# Nanobody variants against a Flavobacteriaceae acetyltransferase

The target was ribosomal-protein-serine N-acetyltransferase from Flavobacteriaceae.

Target sequence: MYNFTIRLLTVEDTEVFFELIQNNKSRLEDFFAGTIKYTQTKESTLNYCKTIESKIKQRAYYPYLIFNNEELIGFIDFKNIDWSIPKAELGAFIDINFEGKGIITKSFTTLLESVVKTHGFKKLFCRISQRNVKSIALAERCGFCLEGTITKDYRTTNGELIDLNYYGKQL

Starting nanobody, numbered sequentially along the chain rather than by an antibody scheme: QLQLVESGGGLVQAGGSMRLSCAASRNPDFVYVGWHRQAPGKQRELVAKIILDWIDYADSVKGRFTISRDNTKNTVYLQMNSLKVEDTAVYYCAAIIKGRPTKYWGQGTQVTVSS

Computed backbone of the complex, before any changes:
């Protein structure tokens, strides 16, 4: 039934990526404000995807698309990369119909580990608002641990400054 | 379900011109169309693509090749001018349909440029 695959985003994915973002705007606004800002139209999304391809070549950003068979159901990105360690910040989004399922969580962890082996990261971290109870629970299930809190570390799409909890995972 | 059929290939002298066509079997809500080529012993490479209204070419063909499409005929074209022996390859068209990530490929058409 489920067949999850993961691969890097390319400019060829402009349309499906635009549709994923538009269909999920309200769920993305807390932590993907930049992505929303640059994907308001198909044309801006194409330009965003071109920028992404340049950042991939510079080893500065790695956005991966998650598919169930032929359906795009989410993405994982690696950003704020410090290659001297190496470590990366993880952001992740998955469609609500695939959240909270034990089987899907296990499959998601396996896909994440494959991507990490490709880049050689020794540490992942994520910054999660304490309001985002679901993302905290997922991070903890995936072996991330709270390491600290950074005050006023993110501006939401509505302009509010919020605190972020720093969760880390050694690899 | 979707089928892409290339035509227009063949033998041409260096400096000559040729036009490839790629016919699609059904209504083209295409979000990507492109031409790729594979020379003997080499990997398949992009030649030209259209994404929405953006057109992009490989450096090796800029100024000589033109990609276009005619949505009323469900057809994509590659006009190739000032052909070189190095353009000899099997040429494939490719497309992506709105809402689906899968790239569809034609079976290819041979282009041979003689000196």
């Amino acid at each position: 039934m489920y067949n999850f695959t993961i691969r890097l985003l390319t400019v060829e994915d402009t349309e499906v990526f635009f549709e994923l973002i538009q269909n999920n705007k309200s769920r993305l606004e807390d932590f993907f404000a930049g992505t929303i800002k640059y994907t308001q139209t198909k044309e801006s999304t194409l330009n965003y995807c071109k920028t992404i391809e340049s950042k991939i070549k510079q080893r500065a950003y790695y956005p991966y698309l998650i598919f169930n068979n032929e359906e795009l159901i989410g993405f994982i990105d690696f950003k704020n990369i410090d290659w001297s360690i190496p470590k990366a910040e993880l952001g992740a989004f998955i469609d609500i119909n695939f959240e909270g399922k034990g089987i899907i969580t296990k499959s998601f962890t396996t896909l994440l580990e494959s991507v990490v082996k490709t880049h050689g990261f020794k540490k992942l971290f994520c910054r999660i608002s304490q309001r985002n109870v679901k993302s905290i629970a997922l991070a903890e299930r995936c072996g991330f641990c709270l390491e600290g809190t950074i005050t006023k570390d993110y501006r939401t799409t509505n302009g509010e400054l919020i605190d972020l909890n720093y969760y880390g995972k050694q690899l | 379900q979707l089928q892409l059929v290339e035509s227009g290939g063949g033998l041409v002298q260096a400096g000559g011109s040729m036009r490839l066509s790629c016919a699609a079997s059904r209504n083209p809500d295409f979000v990507y169309v492109g031409w790729h080529r594979q020379a003997p012993g080499k990997q398949r490479e992009l030649v030209a693509k259209i994404i929405l209204d953006w057109i992009d070419y490989a450096d090796s063909v800029k100024g000589r090749f033109t990609i276009s499409r005619d949505n009323t005929k469900n057809t994509v074209y590659l006009q190739m001018n000032s052909l070189k022996v190095e353009d000899t390859a099997v040429y494939y068209c490719a497309a992506i349909i709105k809402g689906r990530p899968t790239k569809y490929w034609g079976q290819g058409t041979q282009v041979t440029v003689s000196s």

Nothing here was measured in a lab; the structures and the binding outcomes are all predictions.

## 1. Lys98Tyr

The first candidate carried Lys98Tyr in the nanobody's CDR3. The lysine had rested against target Glu15, close to the like charge of target Lys42.

Predicted affinity was far lower than for the starting design, which remained the current lead. The candidate had no reliable placement on the target, so its contacts could not be read. Possibly a flexible, positive side chain beside Glu15 was worth more than relief from the repulsion with Lys42.

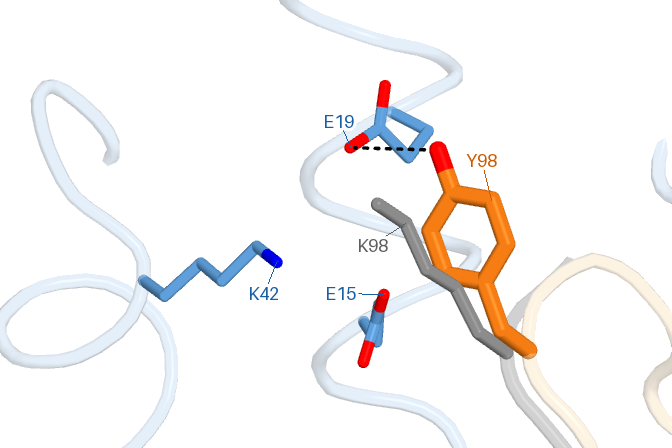
Lys98Tyr near target Glu15, Glu19 and Lys42, with the old side chain in gray, the new one in orange and target residues in blue. Only one of the repeated predictions is pictured each time, with dashes for its possible hydrogen bonds; a bond that most other predictions lack is treated as absent in the text.

## 2. Tyr32Lys and Lys103Arg

Two binder residues facing target Glu12 changed together. Tyr32Lys replaced a CDR1 ring that lay against the glutamate, and Lys103Arg replaced its salt-bridge partner in CDR3.

The modelled interface deteriorated sharply, leaving no trustworthy binding geometry. Both new side chains were positive, which suggests that complementary charge alone was not enough around Glu12. The loss could not be assigned to either mutation.

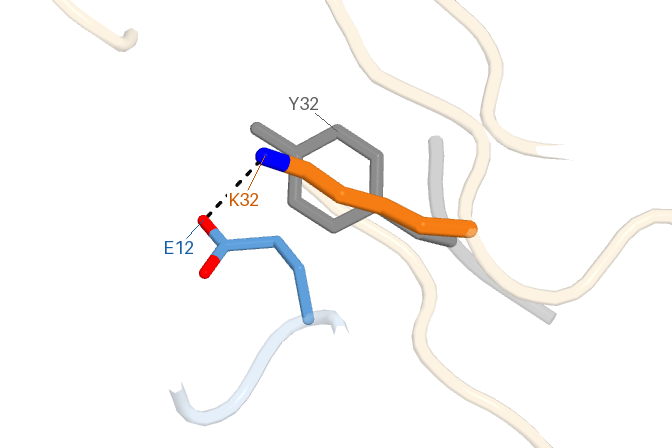
Tyr32Lys beside target Glu12.

## 3. Trp54Gln and Lys98His

This candidate combined Trp54Gln in CDR2 with Lys98His. The tryptophan had contacted target Leu46 and Lys50, both helical residues, while the lysine had touched target Glu15.

The pair was predicted to destabilize the complex, and the nanobody's position became uncertain. Glutamine gave up a broad nonpolar surface, and histidine gave up reach and most of the positive charge. Either change could have been responsible.

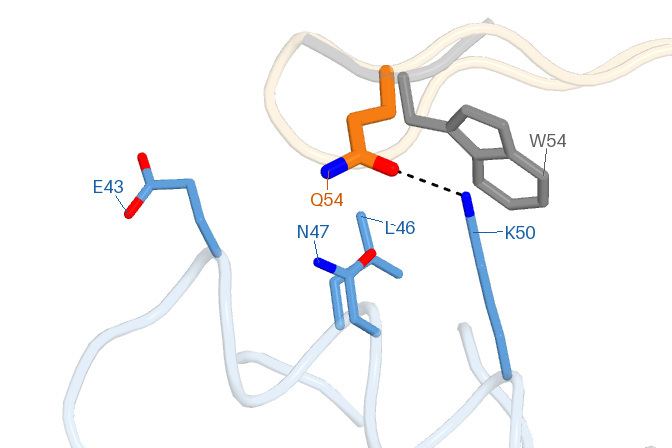
Trp54Gln with target Glu43, Leu46, Asn47 and Lys50.

## 4. Thr102Tyr

Binder Thr102, in CDR3, formed a hydrogen bond with Glu70 in a target loop. Thr102Tyr kept a hydroxyl but moved it to the end of an aromatic ring.

Predicted affinity came out lower than the current lead's. No dependable contacts emerged for the tyrosine, though its much longer side chain may have fitted poorly where threonine had sat close to Glu70.

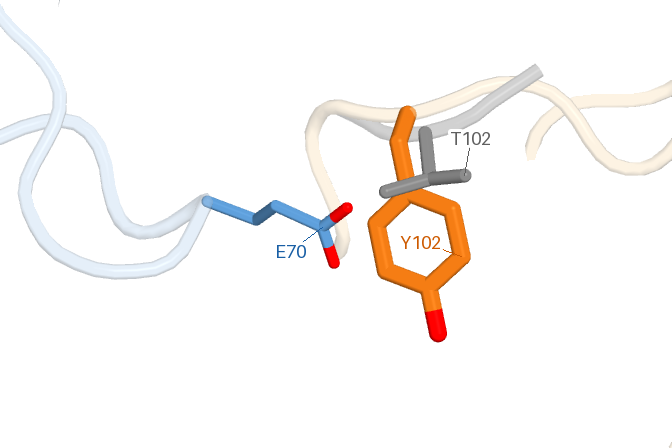
Thr102Tyr next to target Glu70.

## 5. Tyr32Ile

Tyr32Ile exchanged the CDR1 ring lying against target Glu12 for a branched aliphatic side chain.

This mutation was predicted to destabilize the complex severely, and no convincing docked arrangement remained. As a single change, it showed that the prediction depended on Tyr32 itself. A flat ring with a polar tip probably suited the glutamate better than plain hydrophobic bulk did.

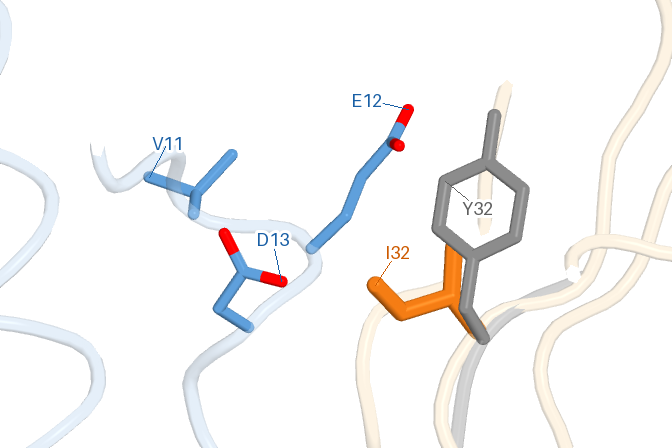
Tyr32Ile laid onto the current lead's pose, with target Val11, Glu12 and Asp13.

## 6. Trp54Tyr

With Trp54Tyr, a smaller aromatic group replaced the CDR2 indole that covered target Leu46 and Lys50.

The result was a large deterioration of the modelled interface, with no clear binding orientation. Aromatic character alone apparently did not suffice. Tryptophan's fused rings may have been needed to span the leucine and the aliphatic stem of the lysine.

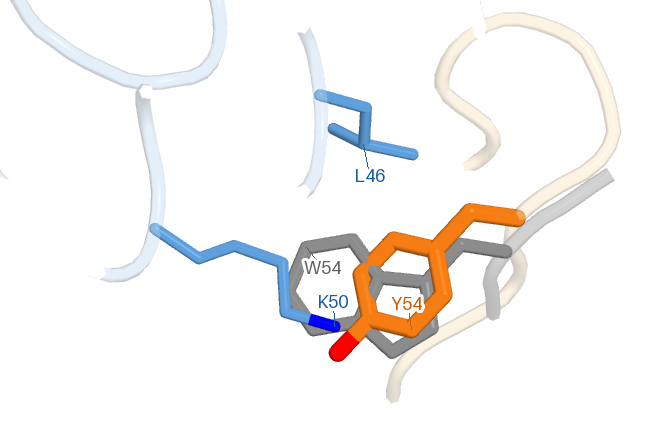
Trp54Tyr alongside target Leu46 and Lys50.

## 7. Trp54Arg

Trp54Arg put a long, positively charged side chain in place of the same indole, opposite target Leu46 and Lys50.

Predicted affinity fell far below that of the current lead, and the complex could not be modelled with confidence. Repulsion from Lys50 might have contributed. Since neutral tyrosine had also fared badly, however, loss of the indole's broad surface was the simpler explanation.

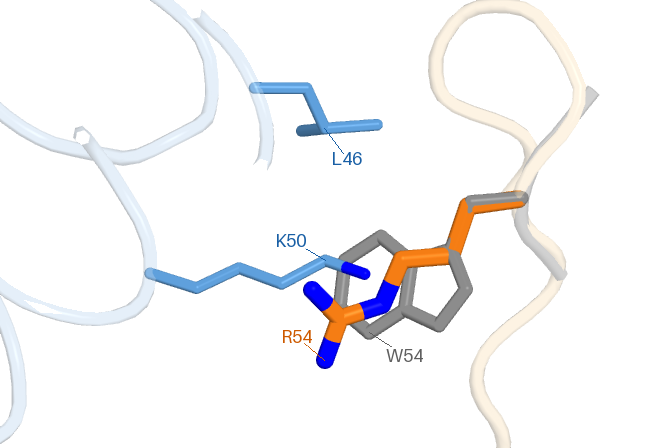
Trp54Arg superimposed on the current lead's pose, near target Leu46 and Lys50.

## 8. Ile96Asn

In CDR3, binder Ile96 sat against target Glu12. Ile96Asn substituted a polar amide of roughly similar size.

The modelled interface deteriorated badly, and the asparagine's partners could not be established. Although an amide can hydrogen-bond to glutamate, isoleucine may have supplied a shape that fitted closely around Glu12 along with binder Tyr32 and Lys103.

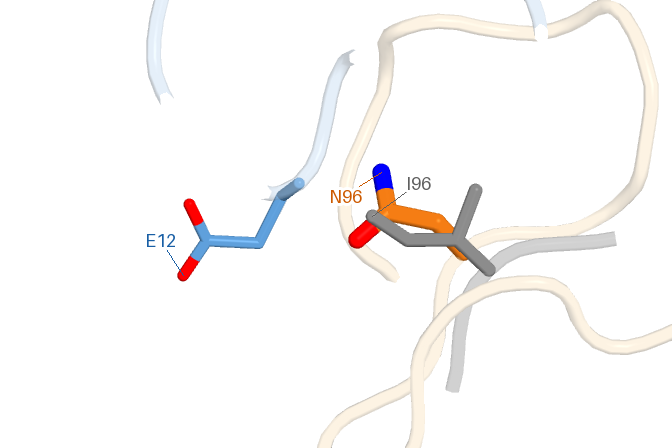
Ile96Asn facing target Glu12.

## 9. Tyr32His and Arg100His

Histidine entered two binder loops through Tyr32His and Arg100His. The CDR1 tyrosine had leaned on target Glu12, whereas the CDR3 arginine had only grazed target Val16.

Together they gave a much lower predicted affinity and no credible bound structure. Losing Tyr32 was a plausible cause, given the result with isoleucine, but an effect of removing arginine's charge near an acidic surface could not be excluded.

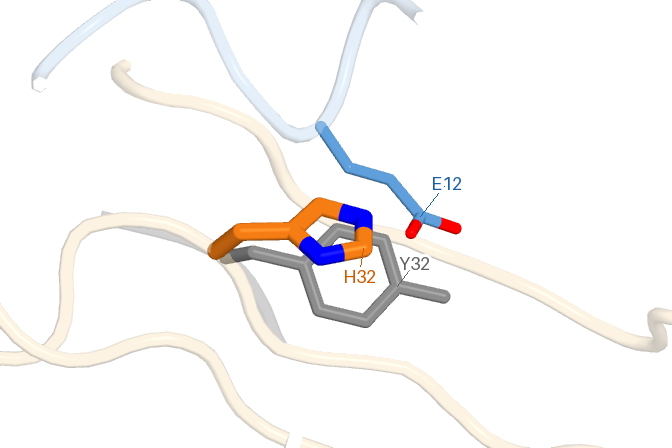
Tyr32His with target Glu12.

## 10. Lys103Pro

Lys103Pro placed proline at the CDR3 position that formed a salt bridge with target Glu12.

Strong destabilization of the complex was predicted, and the binding mode was left unresolved. Proline cannot pair with a carboxylate, and it also restricts the backbone and removes an amide hydrogen. The cost could therefore have come from charge, loop shape or both.

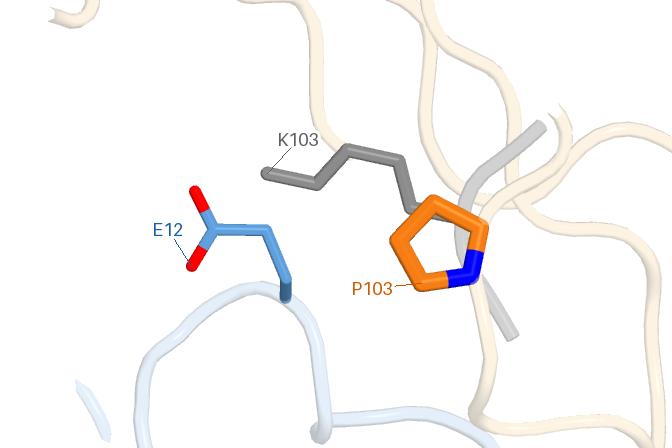
Lys103Pro opposite target Glu12.

## 11. Pro28Val

Pro28Val altered a CDR1 residue that had no consistent contact with the target.

Predicted affinity was higher, and this candidate became the current lead. Valine made no lasting target contact either, so direct interactions did not explain the gain. One possibility was that removing proline let CDR1 settle into a more suitable conformation.

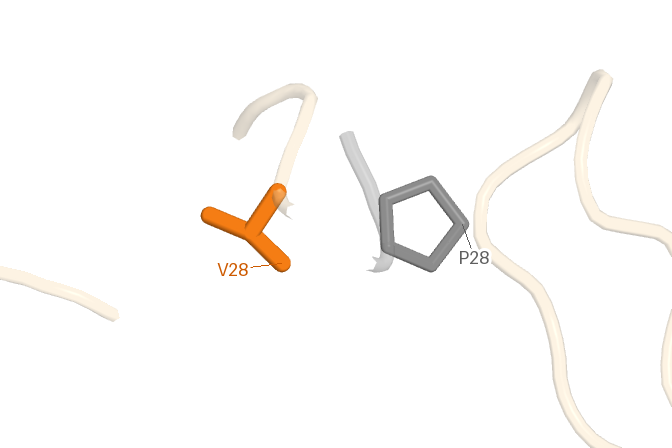
Pro28Val, with no target residue close enough to be drawn.

## 12. Leu52Tyr

On the Val28 background, Leu52Tyr changed a CDR2 side chain that touched target Lys42 and Leu46.

The modelled interface improved, and the mutation was carried forward. Tyrosine kept both contacts, reached target Thr14 and formed a hydrogen bond with target Glu15. Its ring probably took over leucine's nonpolar role while its hydroxyl engaged the nearby carboxylate, a good match for a patch that mixed hydrophobic and charged groups.

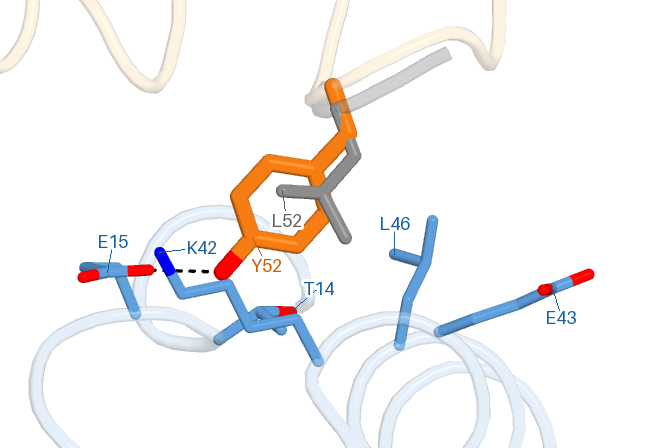
Leu52Tyr among target Thr14, Glu15, Lys42, Glu43 and Leu46.

## 13. Val31Ser and Pro101Gly

This candidate added Val31Ser in CDR1 and Pro101Gly in CDR3. In the current lead, the valine touched target Glu15, and the proline nestled against target Val16, Phe67 and Glu70.

The combination was predicted to stabilize the complex, so both mutations joined the current lead. Ser31 still touched Glu15. Gly101 traded proline's packing for backbone hydrogen bonds to target Arg7 and to the backbone of Glu70, and binder Tyr104 gained a hydrogen bond to Glu70.

Glycine's flexibility and free amide may have let CDR3 fit the target loop more closely, while serine may have suited its acidic neighbour. Neither mutation was tested alone, so the gain belonged to the pair.

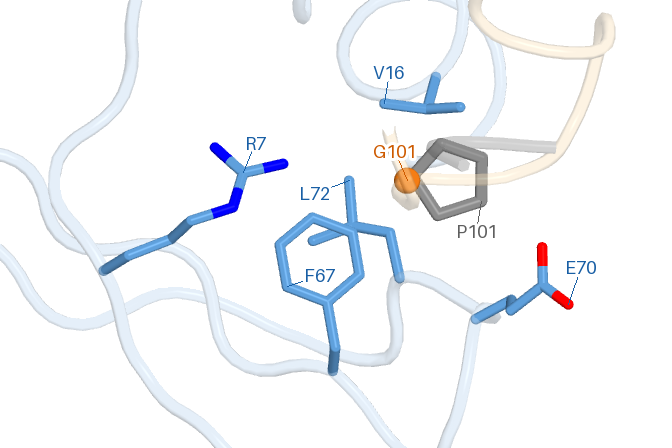
Pro101Gly with target Arg7, Val16, Phe67, Glu70 and Leu72.

## 14. Tyr32His and Gly101Phe

Tyr32His was next paired with Gly101Phe. By now binder Tyr32 both touched and hydrogen-bonded to target Glu12, while the Gly101 backbone bonded to target Arg7 and Glu70.

Against the current lead, predicted affinity was far lower, and the nanobody could not be placed reliably. Histidine may have been too short to reproduce tyrosine's interactions, and phenylalanine may have obstructed the close backbone approach. Their separate effects remained unknown.

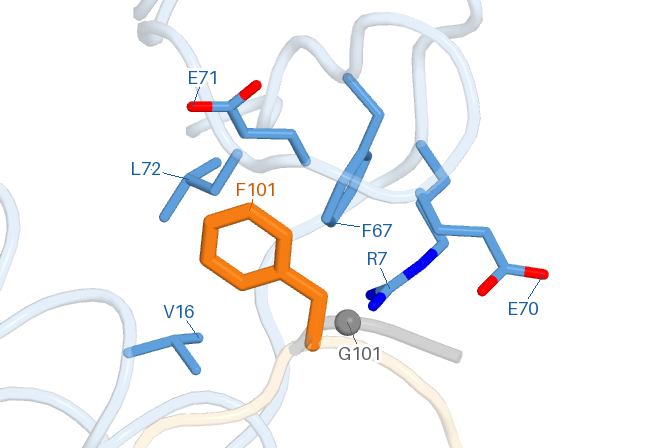
Gly101Phe amid target residues including Arg7, Val16, Phe67 and Glu70.

## 15. Ile96Leu and Thr102Ser

Ile96Leu and Thr102Ser were both conservative CDR3 mutations. The isoleucine had contacted target Glu12, and the threonine now rested against target Glu70.

The modelled interface deteriorated greatly, leaving no interpretable contacts. Both mutations removed branching at the beta carbon, which influences side-chain fit and backbone preference. That explanation was compatible with the earlier asparagine and tyrosine replacements at these positions, although this candidate did not isolate either change.

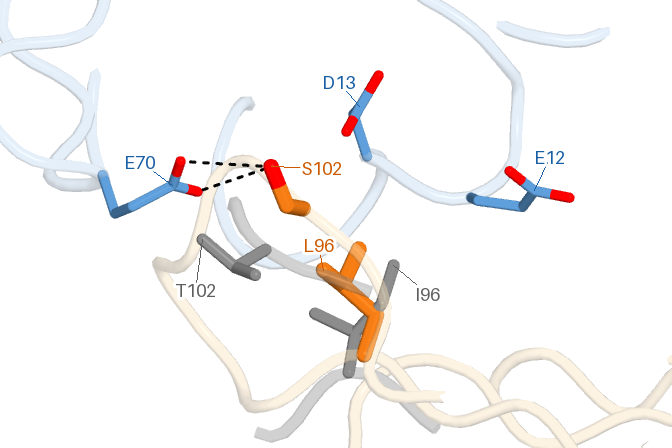
Thr102Ser and Ile96Leu with target Glu12, Asp13 and Glu70.

## 16. Gly99Phe

Gly99Phe added an aromatic side chain at a CDR3 position that only brushed target Val16, Glu19 and Glu70.

The mutation was predicted to destabilize the complex and was not kept. Phenylalanine did settle against Glu19, but a nonpolar ring offers little to a carboxylate. That contact probably failed to repay the loss of glycine's backbone freedom.

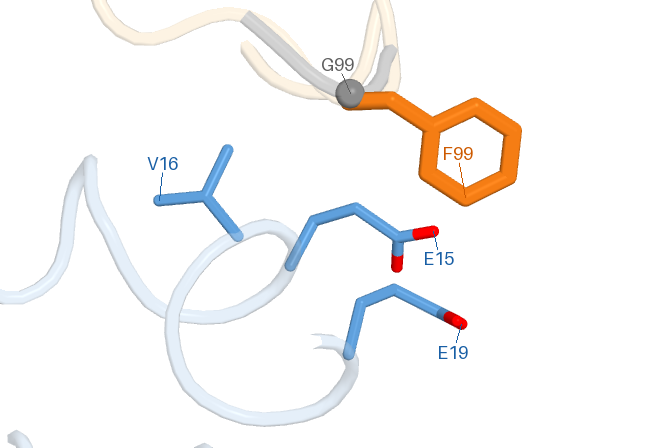
Gly99Phe near target Glu15, Val16 and Glu19.

## 17. Ile51Tyr and Lys103Arg

Ile51Tyr enlarged a CDR2 residue in contact with target Val11, while Lys103Arg changed the binder's salt-bridge partner for target Glu12.

Predicted affinity was much lower, with no well-defined complex, and the current lead stood. Tyrosine may have crowded Val11, or arginine may have had unsuitable geometry for the salt bridge. Both candidates containing Lys103Arg fared very poorly, but each also carried another mutation.

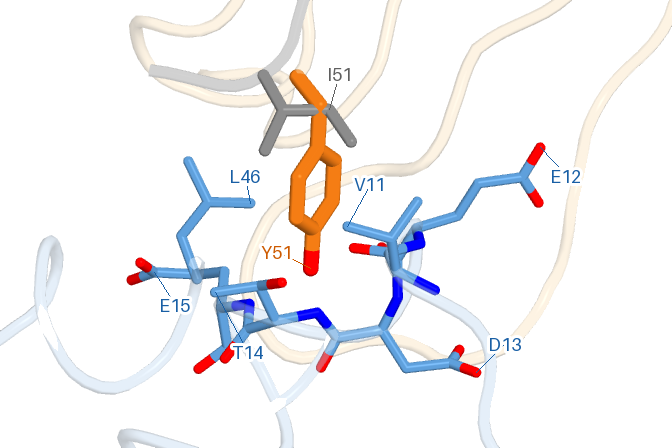
Ile51Tyr overlaid on the current lead's pose, with target residues including Val11, Glu12 and Leu46.

## The best design and what the predictions favored

The best design carried Pro28Val, Val31Ser, Leu52Tyr and Pro101Gly. Its predicted affinity was far higher than the starting design's, although confidence in its modelled interface was only moderate.

Final sequence: QLQLVESGGGLVQAGGSMRLSCAASRNVDFSYVGWHRQAPGKQRELVAKIIYDWIDYADSVKGRFTISRDNTKNTVYLQMNSLKVEDTAVYYCAAIIKGRGTKYWGQGTQVTVSS

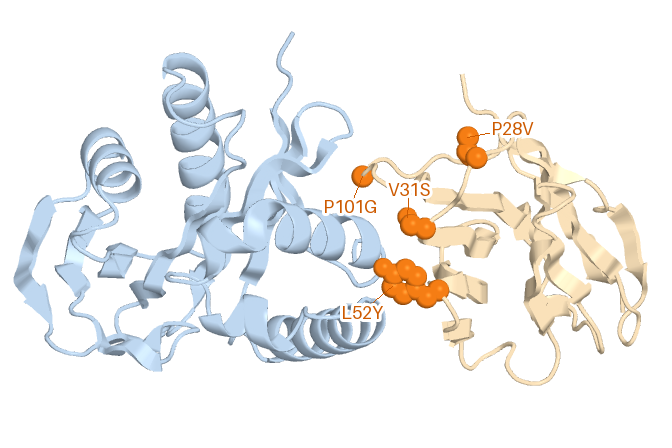
The whole final complex, with the target in pale blue, the binder in pale orange and side chains that differ from the start as orange spheres.

Around target Glu12, the predictions favored binder Tyr32 for its ring and hydrogen bond, Ile96 for its branched nonpolar shape, and Lys103 for its salt bridge. Every candidate that altered this group had much lower predicted affinity.

In CDR2, they favored Ile51 against target Val11 and the broad ring system of Trp54 across target Val11, Leu46 and Lys50. Tyrosine was preferred to leucine at binder position 52, where it touched target Thr14 and Lys42 and hydrogen-bonded to Glu15. The binder's small Ser31 and positive Lys98 also lay against that glutamate.

Near target Arg7 and Glu70, the favored CDR3 offered an accessible backbone at Gly101. Glu70 also received a salt bridge from binder Arg100, a contact from the compact Thr102 and a hydrogen bond from Tyr104. Away from the contacts, valine was preferred to proline at binder position 28.

The predictions argued against replacing Tyr32 or Trp54, putting proline at 103, or introducing large aromatic residues at binder positions 98, 99 and 102, and possibly at 51 and 101, where they were tested only in pairs. Overall, they favored preserving the close fit around target Glu12 and Leu46 while adding hydrogen bonds to Glu15, Arg7 and Glu70.